Engineer: The target is a STAS/SEC14 domain-containing protein from Hymenobacteraceae: MEQQVRLKKVFGDVFFTATRINNGSILYAQWFGVQSVETVKEGGYKMLDMIKEQPCAKLLNCNRNVVGSWDMALDWAESTWTPLMKEAGLRYLAQVLPSSFYATLTIESLIQHIGNDLEIRIFEDNEEAEAWLLSVGK

The starting binder is a nanobody, numbered sequentially along its chain: QVQLVEYGGGSVQAGGYLRLSCVASGSISRFNILGWYRQAPGKERELVASITNGGGTNYADSVKGRFTISRDNAKNTVYLQMNSLKPEDTAVYYCAALFLLPMASIYWGQGTQVTVSS

Here is the predicted structure of the unmutated complex.
């Protein structure tokens, strides 16, 4: 199918992977370990490049193995990454969260909209996230 | 940097009221979910109330009808109005903010003590 992209820190630790699944209709991204402004931007721009190379409206973004926060990249994510991803055609985003994050969140299903053209949902596991992405849009 | 600071904690008798505020260092409209959590001694941190950037709210069953979460984007502040307080509401209350893009992250305030005496 598609080859997996792997991004590594200086000493070889993989911090991000991405591949196209379901015949290229879903971009599947995973994040690992502690993140920095640099690693978040590098992974974010890689996602953008992959969607620009082969358009994909659906992102499955797995955070199960992320440690800590990345608040230093928040302004960039809001002002740069999100608009560029929407412009490139992203419409549906499934966020898979660590179990500790999910236990902290509300019981109700969380659906967020960014403008009229990007829908975000939160999931505890990848199987549920993928099922939702297969049920929406095209 | 995301910074959240809680205000309005204190001591009150049962049946009383308090209003907590959480002031953010930047625009709160950027966060997908804002919330109040609490942790009593010897217990795990639990959700009290949350509000989405679209205005949807959610409440723990134990506070429904007594507590109200609201937000004022112009003041970068989220509020928790706590009415009909009970001794069981005694806890440290934490403001939390969730940003979902590109990765999910949750940010915490330092907490404010609420003590309800019988």
């Amino acid at each position: 199918m598609e080859q997996q992209v792997r991004l590594k820190k200086v000493f070889g630790d993989v911090f991000f992977t991405a591949t196209r699944i379901n015949n290229g209709s879903i971009l599947y991204a995973q994040w690992f370990g502690v993140q920095s402004v640099e690693t978040v931007k590098e992974g974010g721009y890689k996602m953008l490049d992959m969607i620009k190379e082969q358009p994909c409206a659906k992102l499955l973004n797995c955070n199960r193995n992320v440690v800590g926060s990345w608040d230093m990249a928040l302004d960039w994510a809001e002002s740069t990454w999100t608009p560029l991803m929407k412009e490139a055609g992203l419409r549906y985003l499934a966020q898979v969260l660590p179990s500790s994050f999910y236990a902290t969140l509300t019981i109700e299903s969380l659906i967020q909209h960014i403008g009229n053209d990007l829908e975000i949902r939160i999931f505890e596991d990848n199987e549920e996230a993928e099922a939702w992405l297969l049920s929406v849009g095209k | 940097q995301v910074q959240l600071v809680e205000y309005g904690g204190g001591s009150v008798q049962a049946g009383g009221y308090l209003r907590l505020s959480c002031v953010a260092s930047g625009s709160i409209s950027r966060f997908n979910i804002l919330g109040w959590y609490r942790q009593a001694p010897g217990k795990e941190r639990e959700l009290v109330a949350s509000i989405t950037n679209g205005g949807g709210t959610n409440y723990a069953d134990s506070v429904k009808g007594r507590f109200t979460i609201s937000r004022d984007n112009a003041k970068n502040t989220v509020y928790l109005q706590m009415n009909s307080l009970k001794p069981e509401d005694t806890a440290v209350y934490y403001c939390a903010a969730l940003f979902l893009l590109p990765m999910a992250s949750i940010y915490w305030g330092q907490g404010t003590q609420v003590t309800v005496s019988s």

Where does it sit?

Analyst: Every structure and outcome here is a computed prediction, with nothing measured experimentally. Binder CDR3 does most of the work. Its L101, P102 and M103 lie among hydrophobic target residues including W31, W70, W81 and I120, while its backbone hydrogen-bonds to target N61, N63 and Q95. In CDR1, binder R30 forms salt bridges with target D75 and E78.

Engineer: With that as the baseline, what do R30D, N53S and T57P do?

Analyst: The modelled interaction is essentially unchanged, so the baseline stays. Aspartate at binder 30 gives up the salt bridges and the contact with target L74, suggesting these are dispensable or offset. In CDR2, position 53 still only grazes the target, and 57 makes no lasting contact.

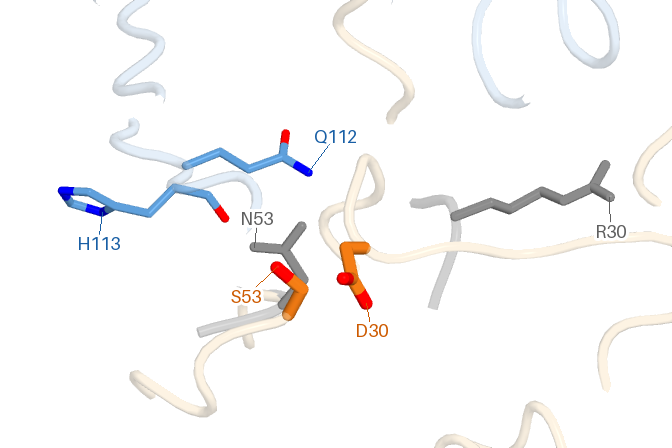
R30D and N53S near target Q112 and H113, with old side chains gray, new ones orange and target residues blue. In every panel, a dashed line is a polar contact in that particular model; the description keeps to bonds found in a majority of the models.

Engineer: What about M103F, A104M and S105I in CDR3?

Analyst: The calculation disfavors this mutant. Binder M103 originally nestles against target W31, V66 and W70, A104 touches target L97, and S105 is peripheral. The larger side chains may crowd the loop, but the mutant cannot be placed reliably, so the cause is unclear.

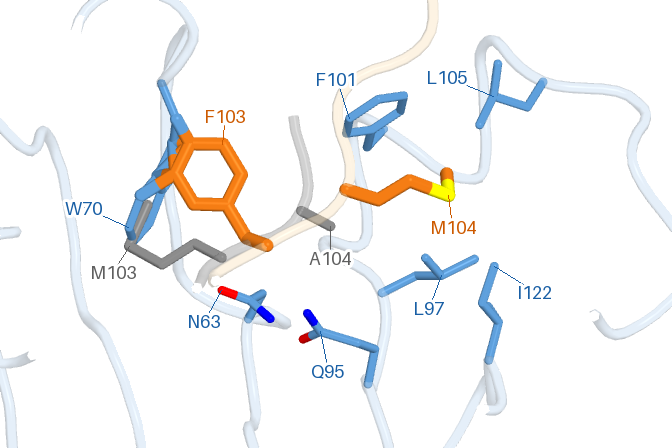
M103F and A104M with target N63, W70, L97 and F101.

Engineer: And F99L, L100M and M103D?

Analyst: The modelled interaction gets much weaker, with no trustworthy pose. In the baseline, binder F99 lies against target W70, L74 and A77, and L100 against target I122. Putting a charge into the largely hydrophobic surroundings of binder M103 is plausibly costly, though no swap is isolated.

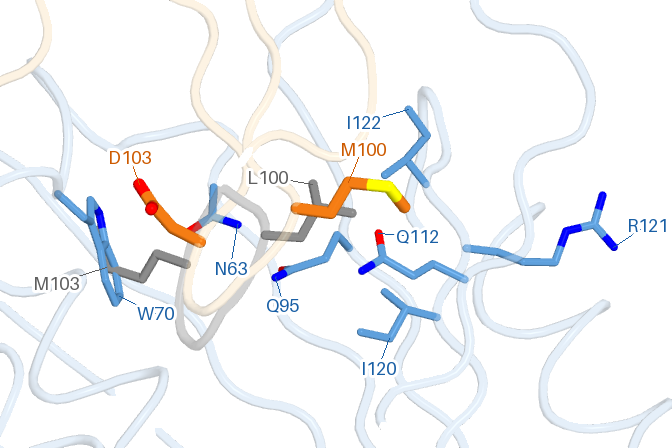
M103D and L100M with target N63, W70, Q95 and I122.

Engineer: How do N53R, L98F and A104Y fare?

Analyst: They are favored by the calculation and become the baseline. Binder R53 now forms a salt bridge with target E78, which binder R30 gives up. Binder F98 keeps target F101 and L105 and adds T104. Binder Y104 retains its backbone hydrogen bond to target N63 and spreads from L97 onto V66, P98 and F101. The rings probably cover hydrophobic surface that smaller side chains leave open, but the three swaps share the credit.

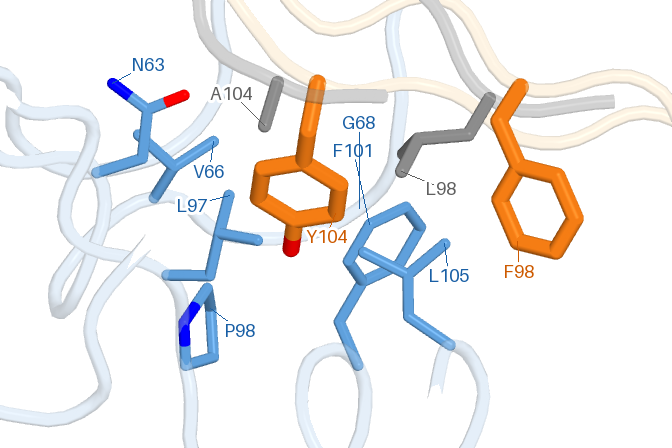
A104Y and L98F with target V66, L97, P98, F101 and L105.

Engineer: What does F99Y do?

Analyst: The calculation is indifferent, and the baseline stands. Tyrosine keeps the ring against target L74 and A77 and adds a hydrogen bond to the backbone of target E78. That bond may merely repay the cost of taking the hydroxyl out of water.

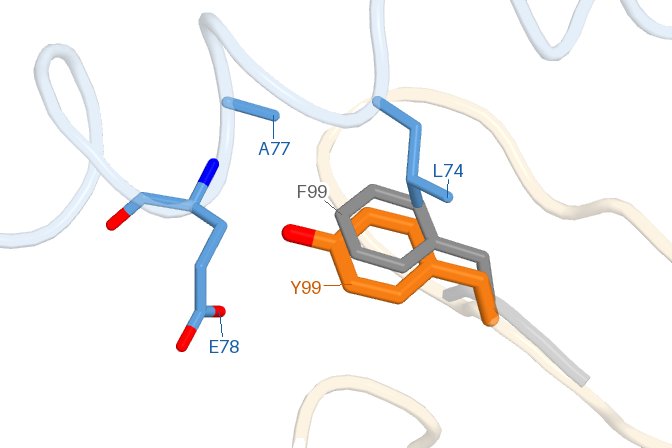
F99Y beside target L74, A77 and E78.

Engineer: How about P102L, Y104A and S105P?

Analyst: This mutant is strongly disfavored by the calculation and has no dependable pose. Baseline P102 sits among target V40, W70, W76 and W81. Alanine at binder 104 removes the broad ring contact, and proline at 105 restricts the backbone where serine hydrogen-bonds to target W70. Any of these changes could contribute.

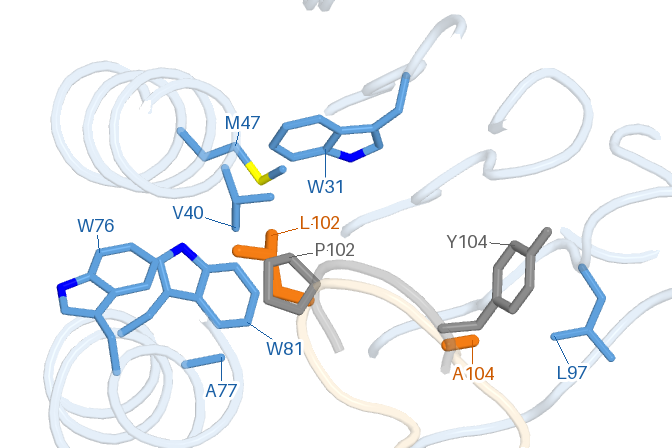
P102L and Y104A with target V40, W76, W81 and L97.

Engineer: What happens with R53Y, Y104M and S105D?

Analyst: The modelled interaction becomes far weaker. Binder 53 loses its salt bridge to target E78. Methionine at binder 104 keeps target L97 and F101 and reaches I122, but leaves N63, V66 and P98. Binder D105 gains a hydrogen bond to target S69, which apparently cannot make up for the losses.

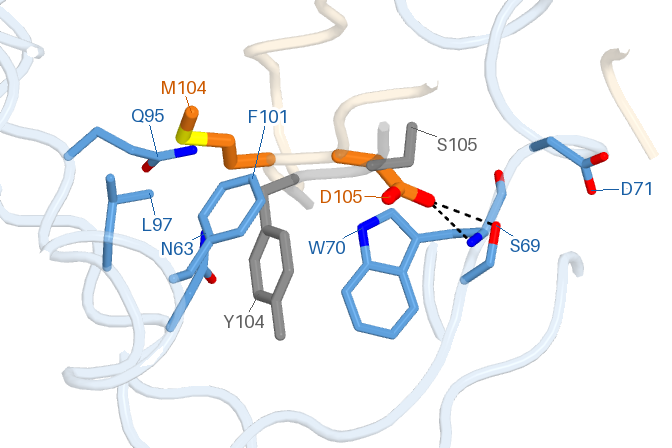
Y104M and S105D with target N63, S69, W70, L97 and F101.

Engineer: And I33N, N58G and Y107W?

Analyst: The modelled interaction holds about level, so none is kept. In CDR1, binder 33 trades hydrophobic contact with target I107 for hydrogen bonds to S109 and Q112. Binder 58 stays marginal, and tryptophan at binder 107 keeps target L74 but loses D71. These outer positions seem tolerant, unless the effects cancel.

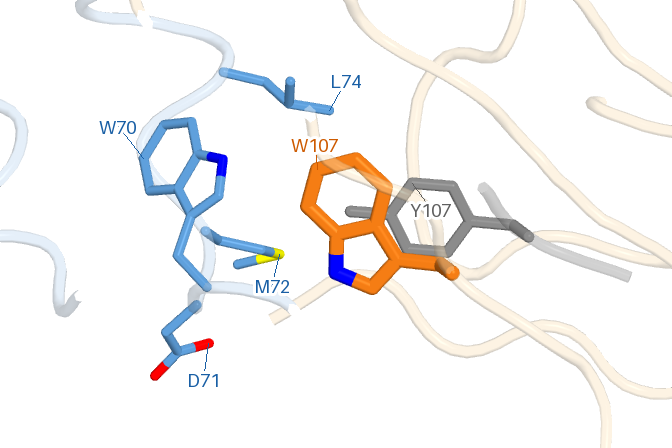
Y107W near target D71 and L74.

Engineer: What comes of F98L, L100K and P102R?

Analyst: The calculation heavily disfavors them and finds no convincing placement. Binder 98 loses the ring that lies against target F101, T104 and L105. Positive charges arrive at binder 100, whose backbone bonds to target Q95, and at 102, among the target's tryptophans. Burying those charges is a likely penalty, though unproven.

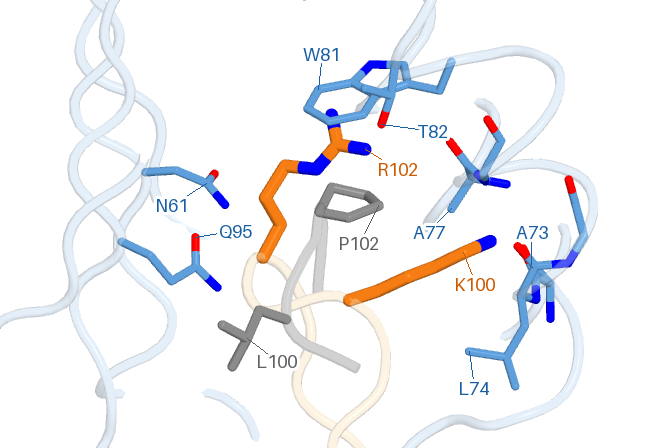
P102R and L100K, overlaid on the baseline pose, with target N61, W81 and Q95.

Engineer: What about P102L alone?

Analyst: It makes no real difference to the modelled interaction and is not kept. Leucine retains target W76 and W81 and exchanges V40 and W70 for W31 and M47. Its backbone still bonds to target N61, with Q95 replacing N63. The pocket seems to accept either nonpolar residue, which points to Y104A or S105P as the trouble in the earlier mutant containing P102L.

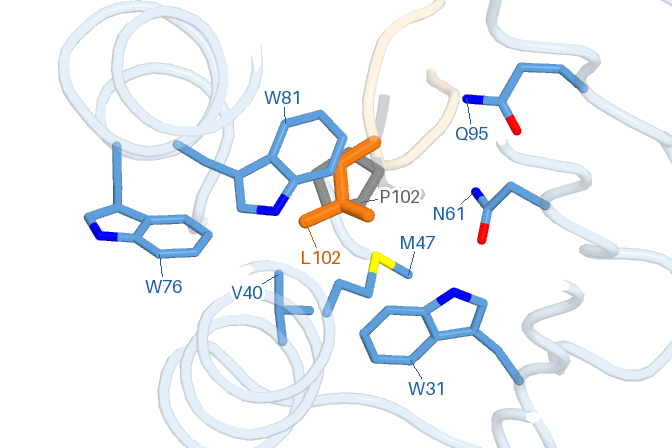
P102L among target W31, M47, N61, W76, W81 and Q95.

Engineer: And L101I?

Analyst: The modelled interaction gets stronger, making this the baseline. Isoleucine keeps leucine's contacts with target L93, Q95 and I120 and adds W81. Branching nearer the backbone may fit this hydrophobic recess better, even though binder P102 and M103 shed some contacts.

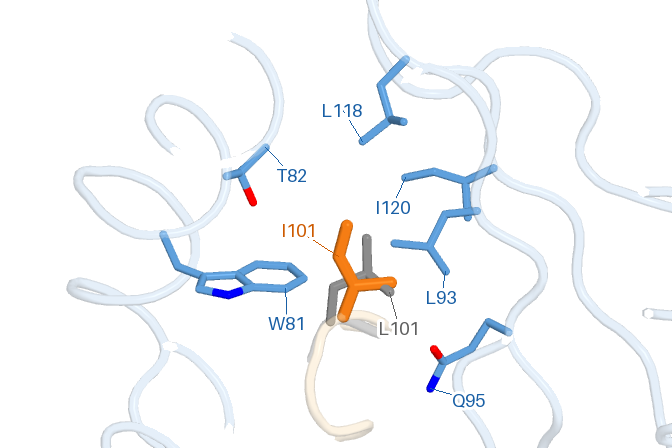
L101I with target W81, L93, Q95 and I120.

Engineer: What does F99Y do on this baseline?

Analyst: Again the calculation has no preference, and the swap is left out. The ring stays against target L74 and A77, while tyrosine hydrogen-bonds to both the backbone and side chain of target E78. Extra hydrogen bonds need not bring a predicted gain.

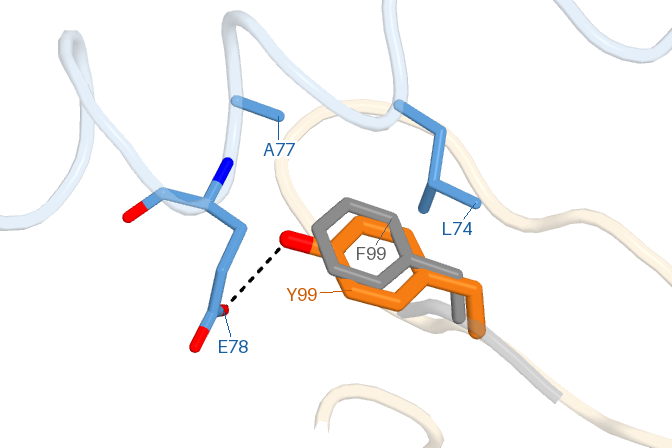
F99Y with target L74, A77 and E78.

Engineer: And F99Y, P102L and S105I together?

Analyst: The combination is favored by the calculation and becomes the baseline. Binder Y99 hydrogen-bonds to target E78. Binder L102 keeps target W81 and adds W31 and A77. Where serine at binder 105 only skims the surface, isoleucine rests against target D71 and L74. Since the other two swaps are neutral singly, that added contact may be the difference, but S105I is never isolated and the swaps could cooperate.

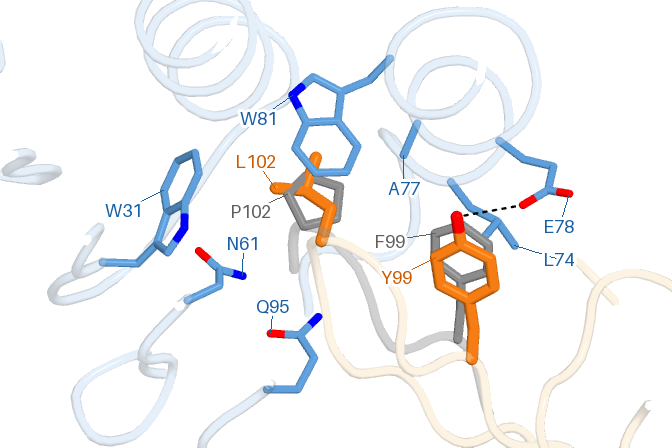
P102L and F99Y with target W31, L74, A77, E78 and W81.

Engineer: How does L100Q fare?

Analyst: The modelled interaction weakens sharply. Leucine touches target F101 and makes a backbone hydrogen bond to Q95. Glutamine also hydrogen-bonds to target Q95 and reaches I122, but leaves F101, and binder N32 loses its hold on target Q112. A polar amide probably suits this mostly hydrophobic neighborhood poorly.

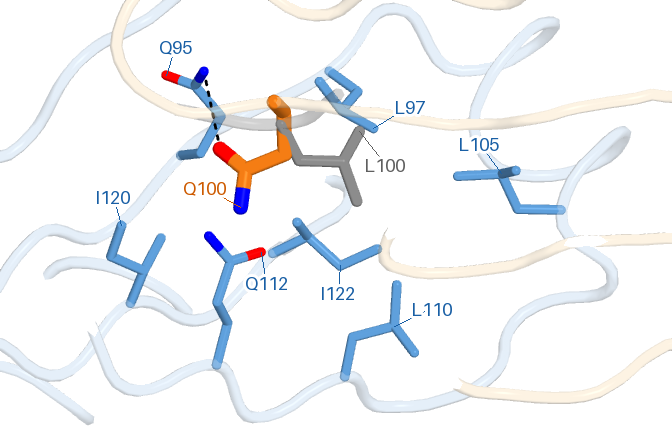
L100Q with target Q95, L97, Q112 and I122.

Engineer: And I101P?

Analyst: The calculation disfavors it. Proline touches target I114 and I120 just as isoleucine does, so its own contacts do not explain the result. It may constrain the loop unhelpfully, and farther away the links from binder N32 to target Q112 and binder L47 to target T106 are lost.

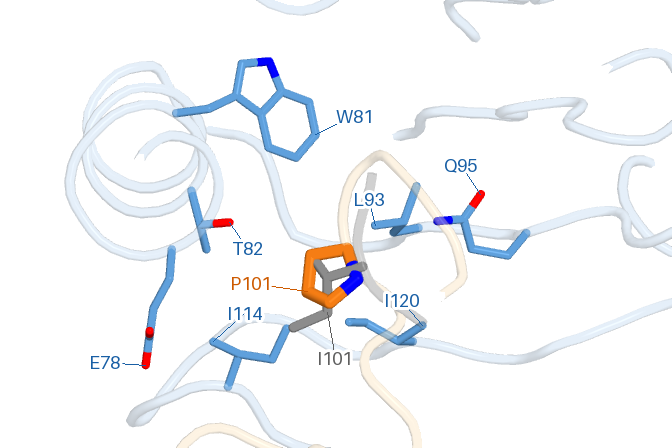
I101P with target W81, L93, I114 and I120.

Engineer: Which design is best overall?

Analyst: The one carrying N53R, L98F, F99Y, L101I, P102L, A104Y and S105I. Its modelled interaction is far stronger than the starting design's, and the predicted interface is moderately confident.

Its sequence is: QVQLVEYGGGSVQAGGYLRLSCVASGSISRFNILGWYRQAPGKERELVASITRGGGTNYADSVKGRFTISRDNAKNTVYLQMNSLKPEDTAVYYCAAFYLILMYIIYWGQGTQVTVSS

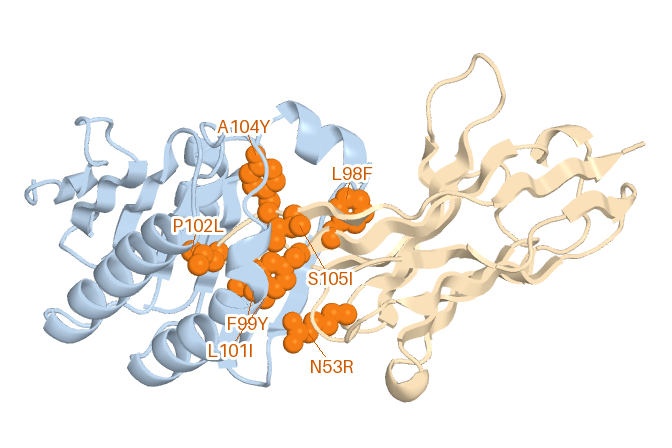
The final complex, with the target pale blue, the binder pale orange and side chains that differ from the start as orange spheres.

Engineer: So what does this target want from a binder?

Analyst: The predictions favor a largely hydrophobic CDR3 whose backbone hydrogen-bonds to target N61 and Q95. Single swaps give the clearest guidance: leucine over glutamine at binder 100, and isoleucine over leucine or proline at 101, beside target I114 and I120. Binder 102 accepts proline or leucine near target W81, and 99 accepts phenylalanine or tyrosine against target L74.

Grouped swaps support, less firmly, aromatic rings at binder 98 and 104 around target F101, methionine at 103 by target W70, isoleucine at 105 by target L74, and arginine at 53 facing target E78. The predictions argue against charged or polar side chains at binder 100, 102 and 103, and against giving up the ring at 104.